The starting design is a minibinder of 63 residues, folded into two helices. It lays its first helix along the target, a DUF4269 domain-containing protein from Pontibacillus yanchengensis, while the second makes little contact.

Target sequence: MYFDSLKKLQIGNEKQKKAYEAIRKLGIVRDLSAFHPIICGTIPIGIDVEASDLDIVCEVEDFDLFEQMVVHLYKKRKGFRVKRLTVKGIDSVKVNFFWEGLEFELFGQSVPSYLQPAFQHMVIEHYIMGKTPHIRAQVINLKTKGYKTEPAFCKVLELEGDPYEALLQYGKKEGIV

Starting design: MLTEKQRRRINLLIAFLELEIGNIEIEIDALEDDDDDDDDDIIEELKSEKREAEFILEILKSL

This is the structural model for those sequences.
């Protein structure tokens, strides 16, 4: 199962087109290249809804340096805020701001970007929809009713327990991750 | 020949490289829209990085 080129967002749905242009105009991929950014979440895989934000996962070892850089680059953007937090015992940093009508959310941990949960969930979700295409519409329908992505997949797949753990275990069982 | 665990790790790396190639393409597009001649060397370096990633990607997909 292969990801389509991110360049194909240019010809995708309205939010995908907006996201592509917003990323390109901001220059965020180049600005953050030292932190190995990966564009993740619902927009790259085409299950976005109106409220969907643009998620970017980063590998961050020096949190002070990362924070100084994002403040320098994005402080003047509408709604800019940065906070440090702990997610399941792992030191993390989250950055939010608005640009070109989209909310950007940057998330950094001292973990390679391709090993972070957000990336693994996106890979699993993409695989499921490629294998069983009718699931895409079912997930989008649940998301428009207020479900978050991983809970929506778990409801459609009838997986029990914590949705984020259940979906990860599903992906391991299926040999995806 | 590959273990199940090795296959799963390779799948993650394939997905990662596909998205990295996309990042490079976005950077090239951003620089090509810019009417600044200073960007030509950067664009050529990015294109070279893309070719290297595509080569590695094809190797991983063949496993």
């Amino acid at each position: 199962m292969y990801f389509d080129s991110l360049k194909k967002l240019q010809i995708g749905n309205e939010k995908q087109k907006k996201a592509y242009e917003a990323i390109r105009k901001l220059g965020i991929v180049r600005d953050l290249s030292a932190f190995h950014p990966i564009i993740c979440g619902t927009i790259p895989i085409g299950i976005d809804v109106e409220a969907s934000d643009l998620d970017i996962v980063c590998e961050v070892e020096d949190f002070d340096l990362f924070e100084q850089m994002v403040v320098h680059l994005y402080k003047k953007r509408k709604g800019f805020r940065v906070k440090r937090l702990t997610v399941k015992g792992i030191d993390s940093v989250k950055v939010n701001f608005f640009w070109e009508g989209l909310e950007f959310e940057l998330f950094g941990q001292s973990v390679p970007s391709y090993l972070q949960p957000a990336f693994q969930h996106m890979v699993i979700e993409h695989y499921i929809m490629g294998k069983t295409p009718h699931i895409r519409a079912q997930v989008i329908n649940l998301k428009t009713k207020g479900y978050k992505t991983e809970p929506a997949f778990c409801k459609v797949l009838e997986l029990e327990g914590d949705p984020y753990e259940a979906l990860l275990q599903y992906g391991k069982k299926e040999g995806i991750v | 020949m590959l273990t199940e665990k090795q296959r799963r790790r390779i799948n993650l790396l394939i997905a990662f490289l596909e998205l990295e190639i996309g990042n490079i393409e976005i950077e090239i597009d951003a620089l090509e829209d810019d009417d600044d001649d200073d960007d030509d060397d950067i664009i050529e370096e990015l294109k070279s990085e893309k070719r290297e990633a595509e080569f590695i990607l094809e190797i991983l997909k063949s496993l």

Early in the first helix, the binder's Arg8, Asn11 and Leu12 meet the target's C-terminal tail. Midway, its Phe16, Glu18 and Leu19 lie against a largely nonpolar patch that includes the target's Tyr2, Phe3, Leu6, Ile38 and Phe119. Further along, its Glu27, Asp29 and Asp33 pair with the target's Arg30, Lys7 and Arg24, respectively.

All structures and effects here come from comparing computed models, and none is measured. Each trial makes replacements in the binder and is compared with the reference, the best design up to that point.

Q: What does p.Leu12Thr do to the starting design?

A: It is predicted to destabilize the complex severely. The binder's Leu12 rests against the target's Phe119 and Val177, whereas the variant cannot be placed reliably. Threonine is shorter, partly polar and less suited to a helix, so it probably fills this nonpolar site poorly.

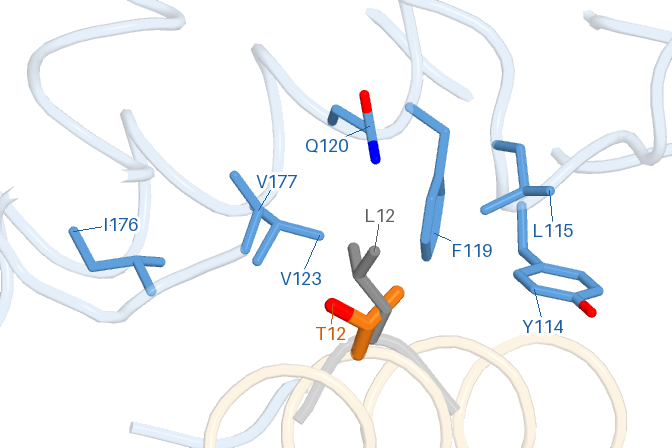
The site of p.Leu12Thr near the target's Phe119 and Val177, with the old side chain gray, the new one orange and target residues blue. Each close-up shows one of several predicted models, with close polar atoms joined by dashes; the text goes by what most predictions agree on, which may be fewer bonds.

Q: How does p.Leu13Gln/p.Glu18Asp/p.Leu19Pro fare?

A: The modelled interface deteriorates sharply, and the binder's position becomes uncertain. In the reference, Leu13 touches the target's Tyr114, Glu18 hydrogen-bonds to the backbone of its Phe3, and Leu19 meets its Phe3, Leu6 and Phe119. A mid-helix proline is an obvious suspect, but the three effects cannot be separated.

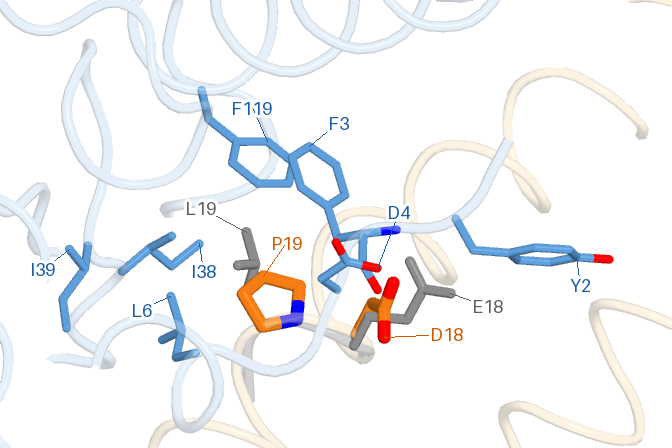
The p.Leu19Pro and p.Glu18Asp sites near the target's Tyr2, Phe3 and Leu6, with the variant laid onto the earlier pose.

Q: What comes of p.Leu12His/p.Glu18Lys/p.Ile42Asp?

A: The combination is predicted to be strongly deleterious, and no dependable arrangement emerges. It puts a polar ring at nonpolar position 12 and reverses the charge at 18, either of which could be costly. Ile42, in the binder's second helix, only grazes the target's Arg30, and its share is unknown.

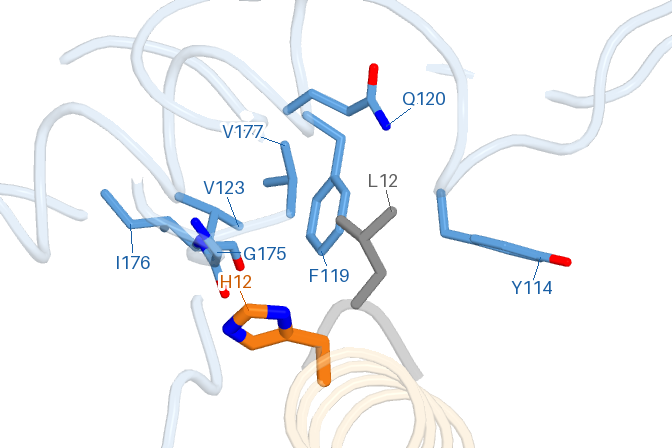
The p.Leu12His site with the target's Phe119, Val123 and Val177.

Q: And p.Asp33Trp?

A: This is predicted to be neutral, so the reference stays. The binder's Asp33 gives up its salt bridge to the target's Arg24, and tryptophan leans on that arginine instead. The binder's Asp29 meanwhile switches its salt bridge from the target's Lys7 to Arg24, which may help compensate.

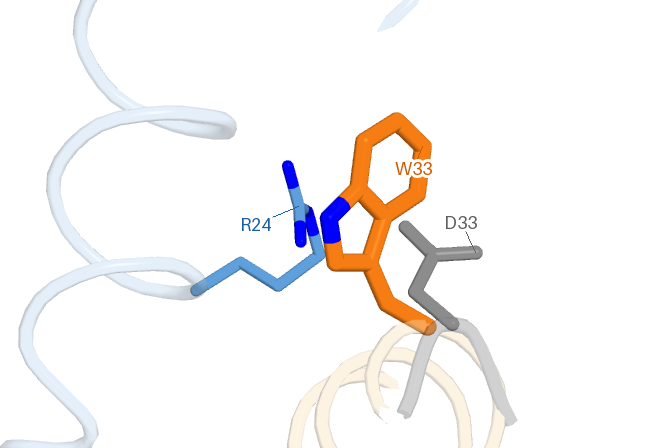
The p.Asp33Trp site beside the target's Arg24.

Q: What is the effect of p.Glu18Leu?

A: A large destabilization of the complex is predicted, with no trustworthy placement of the binder. Glu18 lies against the target's Tyr2 and Phe3 and hydrogen-bonds to the Phe3 backbone. Leucine could offer nonpolar contact, but its side chain cannot hydrogen-bond, suggesting that this polar link matters despite the aromatic surroundings.

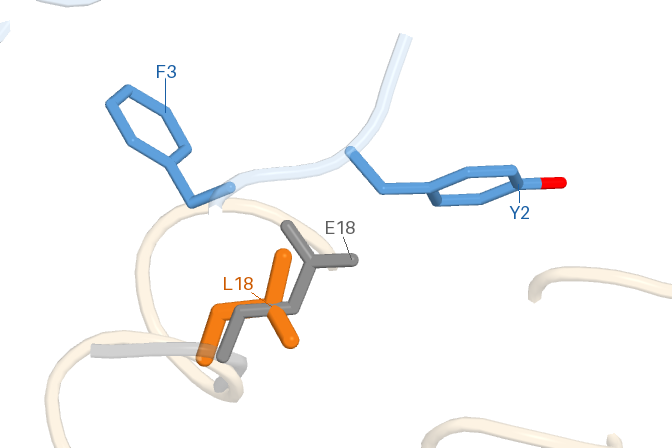
The p.Glu18Leu site by the target's Tyr2 and Phe3, with the variant superposed on the earlier pose.

Q: Where does p.Glu18Phe/p.Leu19Met/p.Glu25Phe lead?

A: The modelled interface deteriorates, and the new contacts are too uncertain to read. The binder again loses Glu18, along with Glu25, which hydrogen-bonds to the target's Ser5 and touches its Lys7. Phenylalanine can reproduce neither hydrogen bond, a plausible cause, although no replacement is tested alone here.

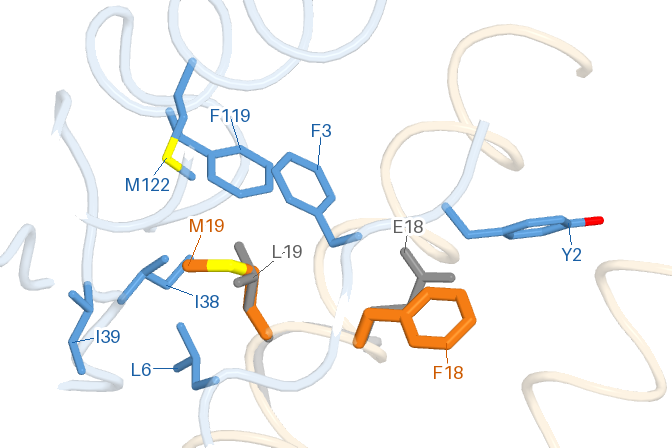
The p.Leu19Met and p.Glu18Phe sites near the target's Tyr2, Phe3 and Ile38, with the variant overlaid on the earlier pose.

Q: How does p.Ile14Val/p.Asp29Asn compare?

A: It is predicted to destabilize the complex, leaving the binding geometry unresolved. The binder's Ile14 touches the target's Tyr2, while Asp29 forms a salt bridge with its Lys7 and a hydrogen bond with its Tyr20. Valine has less reach and asparagine has no charge, so either or both may be responsible.

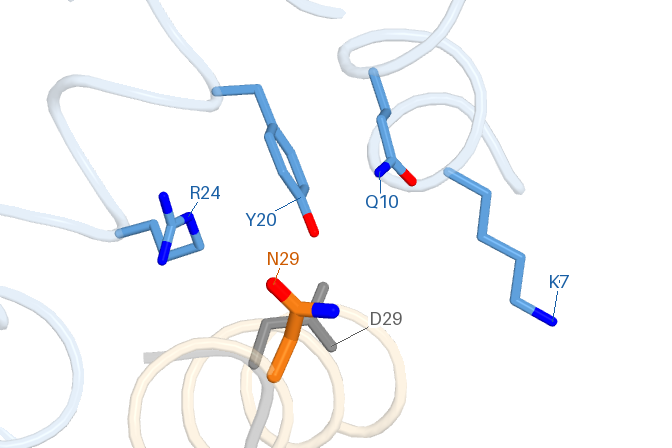
The p.Asp29Asn site among the target's Lys7, Gln10, Tyr20 and Arg24.

Q: What happens with p.Phe16Val?

A: The prediction is deleterious, and the variant has no well-defined position. The binder's Phe16 spans the target's Ile38 and Tyr114. A small, branched valine probably cannot cover the same surface.

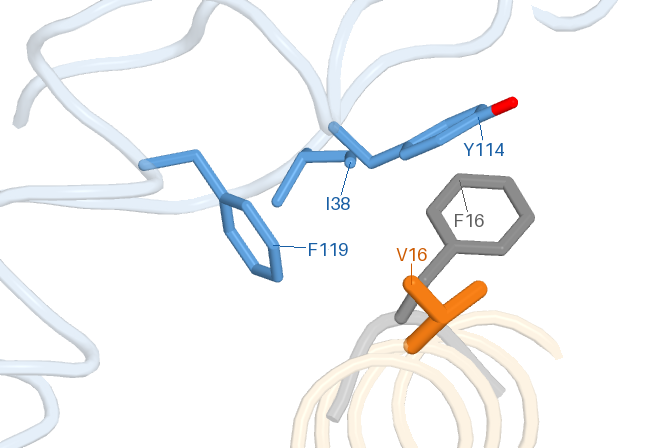
The p.Phe16Val site facing the target's Ile38, Tyr114 and Phe119.

Q: And p.Phe16Leu, at the same position?

A: Here too the modelled interface deteriorates, and the placement is unreliable. Leucine is larger than valine and comfortable in a helix, so nonpolar character alone seems insufficient. The target's Ile38 and Tyr114 may need the breadth of an aromatic ring.

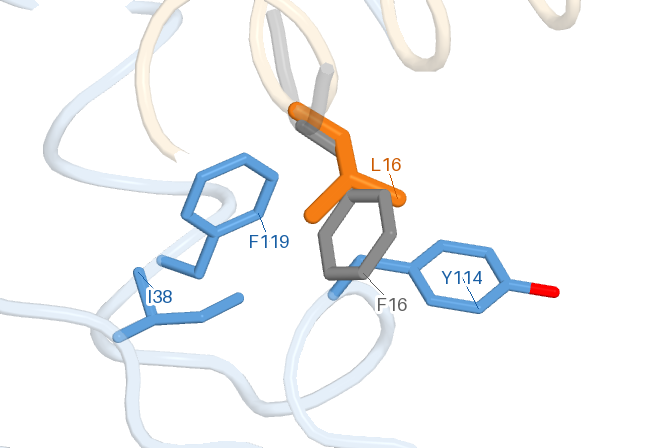
The p.Phe16Leu site with the target's Ile38, Tyr114 and Phe119.

Q: What does p.Arg9Val/p.Glu27Gln bring?

A: The pair is predicted to be neutral and is not kept, although the binder shifts. Position 9 moves from brushing the target's Tyr114 and Leu115 to touching its Gly175. Gln27 stays against the target's Val29 but lacks the salt bridge to Arg30.

The binder's Arg8 and Asn11 leave the target's Gly175, the former for a salt bridge with Glu174 and the latter for Tyr127, and its Leu12 loses the target's Phe119. Gains and losses apparently balance.

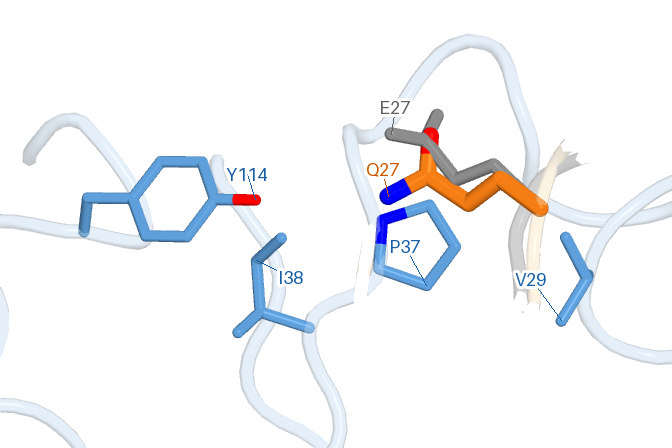
The p.Glu27Gln site near the target's Val29 and Pro37, with the old binder laid onto the new pose.

Q: What follows from p.Asp29Tyr?

A: It is predicted to be highly deleterious, with no credible docking of the variant. A bulky, uncharged ring replaces the binder's link to the target's Lys7 and Tyr20. Together with the asparagine trial, this suggests that a compact acid suits this basic patch.

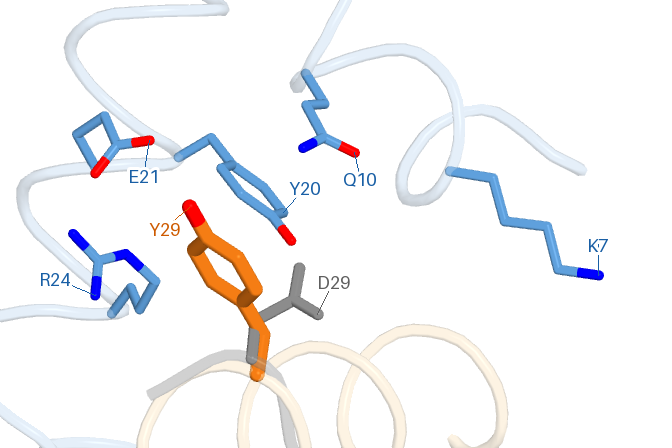
The p.Asp29Tyr site with the target's Lys7, Tyr20 and Arg24.

Q: What does p.Leu19Met do on its own?

A: It is predicted to stabilize the complex, and the variant becomes the reference. Met19 keeps leucine's contacts with the target's Phe3 and Leu6 and reaches Ile38, Ile39 and Met122. It lets go of the target's Phe119, which the binder's Phe16 picks up. The longer, flexible chain seems to fit the pocket more fully, so the earlier loss involving Met19 probably arose from the accompanying phenylalanines.

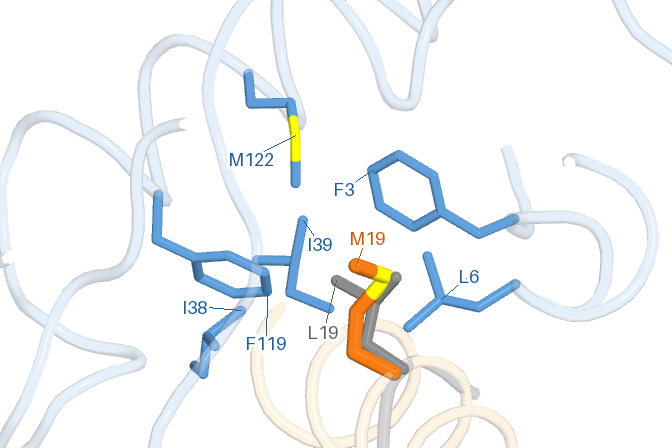
The p.Leu19Met site amid the target's Phe3, Leu6, Ile38, Ile39 and Met122.

Q: How does p.Asp37Glu affect this reference?

A: The modelled interface is essentially unchanged, and the replacement is dropped. Position 37, in the binder's second helix, makes no lasting contact with the target as either acid.

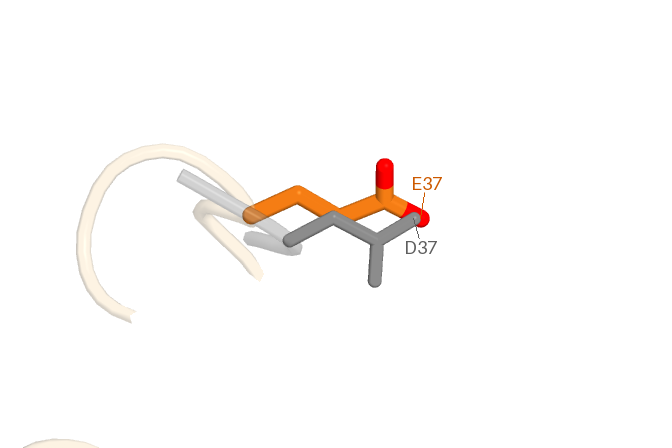
The p.Asp37Glu site, with no target residue near enough to be drawn.

Q: What about p.Glu27Asn?

A: Its predicted effect is neutral, and the reference stands. Asn27 still touches the target's Arg30 but loses the salt bridge and the contact with Val29. The binder's Ile14 also parts from the target's Tyr2. As the glutamine trial suggests, the charge at 27 appears dispensable.

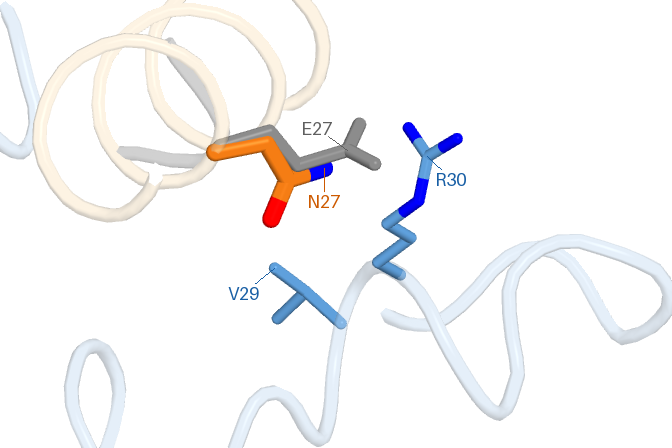
The p.Glu27Asn site beside the target's Val29 and Arg30.

Q: What is the result of p.Leu13Ile/p.Phe16Tyr/p.Glu27Asn?

A: The modelled interface improves, and all three replacements enter the reference. Ile13 keeps the contact with the target's Tyr114, and Tyr16 preserves an aromatic ring against its Ile38, Tyr114 and Phe119. Asn27 again gives up the salt bridge, and the binder's Ile14 and Lys61 lose the target's Tyr2.

Since Asn27 alone is neutral, the gain probably involves position 13, 16 or both. The contacts themselves do not explain it.

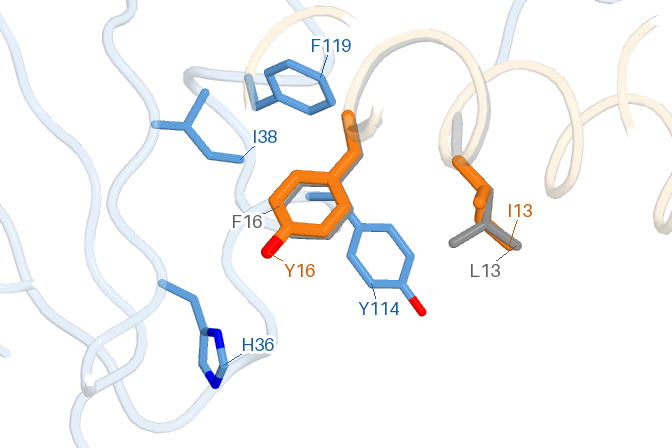
The p.Phe16Tyr and p.Leu13Ile sites with the target's His36, Ile38, Tyr114 and Phe119.

Q: How does p.Leu12Met/p.Leu31Lys turn out?

A: These replacements are predicted to destabilize the complex greatly. In this reference, Leu12 touches the target's Tyr114, Phe119, Gln120 and Val177; methionine retains these and adds Val123. The binder's Lys61 regains the target's Tyr2, but its Tyr16 loses Phe119. Lys31 places a positive charge near the target's Arg30, which leucine only skims. Repulsion, disturbed packing or both could underlie the loss.

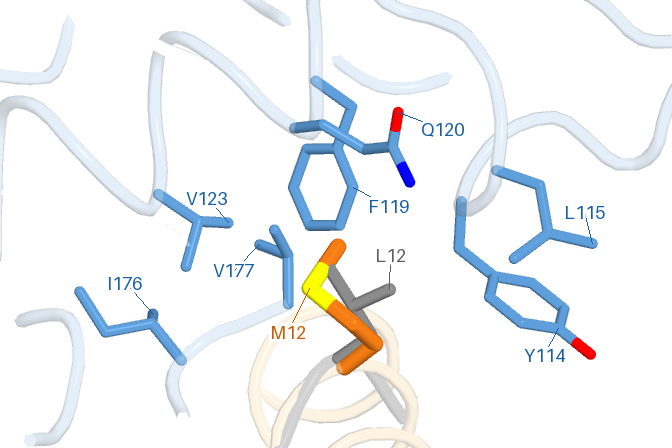
The p.Leu12Met site among the target's Tyr114, Phe119, Gln120, Val123 and Val177.

Q: What changes with p.Ala30Arg/p.Asp40Lys?

A: The modelled interface holds about level, so neither is retained. The binder's Ala30 lightly touches the target's Arg24, whereas arginine hydrogen-bonds to the backbone of the target's Arg24 and Lys25 and meets its Gly27. Position 40 has no persistent contact before or after. Exposed hydrogen bonds compete with water, which may explain why they add little.

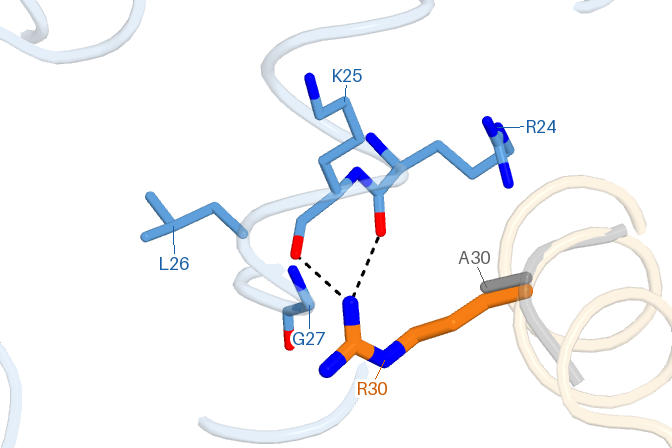
The p.Ala30Arg site alongside the target's Arg24, Lys25, Leu26 and Gly27.

Q: What does p.Arg8Asp do?

A: The modelled interface deteriorates substantially. The binder's Arg8 lies along the target's Lys172, Gly175 and Val177 and hydrogen-bonds to the Val177 backbone. Aspartate keeps only the contacts with Gly175 and Val177, and the binder's Arg9 loses the target's Leu115. Val177 ends the target sequence, so a negative terminal carboxylate could favor a long, positive side chain and repel an acid.

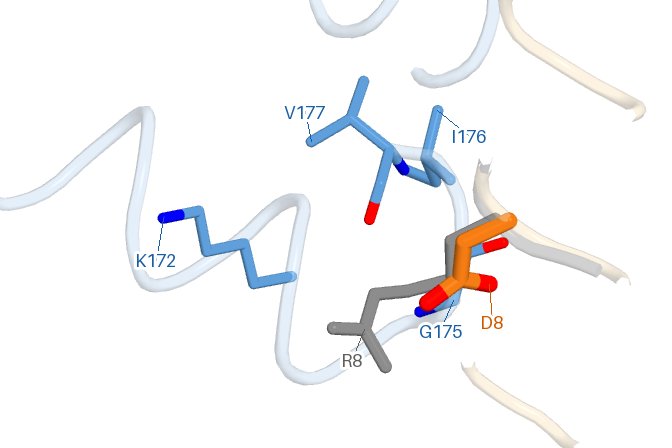
The p.Arg8Asp site by the target's Lys172, Gly175, Ile176 and Val177.

Q: How does p.Glu20Gln/p.Ile42Glu perform?

A: The pair is predicted to be beneficial and becomes the reference. The binder's Glu20 has no stable partner, while Gln20 just reaches the target's Pro37 and Ile38. Glu42 turns a glancing contact with the target's Arg30 into a salt bridge from the second helix. That pairing is a plausible source of the gain, but neither replacement is isolated.

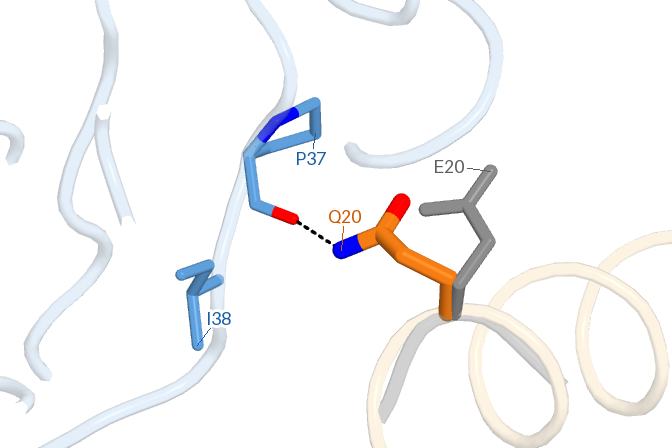
The p.Glu20Gln site near the target's Pro37 and Ile38.

This variant, carrying p.Leu13Ile/p.Phe16Tyr/p.Leu19Met/p.Glu20Gln/p.Glu27Asn/p.Ile42Glu, is the best design overall. Its interface is modelled with confidence and is predicted to be far better than that of the starting design.

Final design: MLTEKQRRRINLIIAYLEMQIGNIEINIDALEDDDDDDDDDEIEELKSEKREAEFILEILKSL

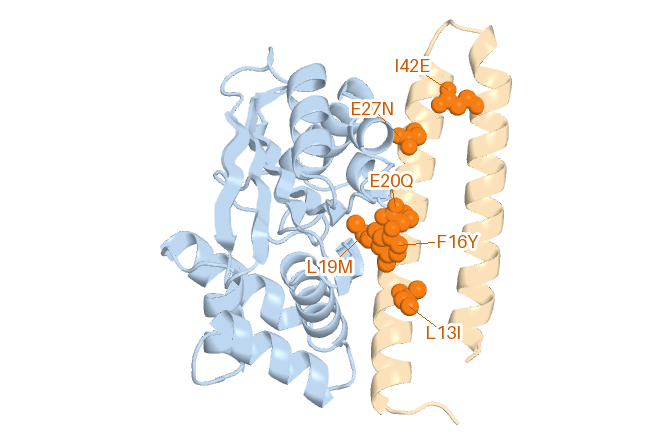
The whole final complex, with the target pale blue, the binder pale orange and the side chains that differ from the start as orange spheres.

For this target, the predictions favor a helix with a closely fitted nonpolar center. That means leucine at binder position 12 against the target's Phe119 and Val177, an aromatic ring at 16 across its Ile38 and Tyr114, and methionine at 19 reaching toward its Ile39 and Met122. The binder's Ile26 also rests against the target's Leu6, Tyr20 and Ile23, though no trial tests it.

Around this center, the predictions favor the binder's Arg8 at the target's C-terminus, its Glu18 at the backbone of the target's Phe3, and its Asp29 by the target's Lys7 and Tyr20. Glutamate at 42, facing the target's Arg30, is favored as part of a pair with Gln20. Binder positions 27, 30, 33, 37 and 40 tolerate the replacements tried.

The models argue against an acid at 8, a small polar residue at 12, smaller aliphatic residues at 16, a nonpolar residue at 18 and a bulky ring at 29. Proline at 19 and a positive charge at 31 also look risky, although both appear only alongside other replacements.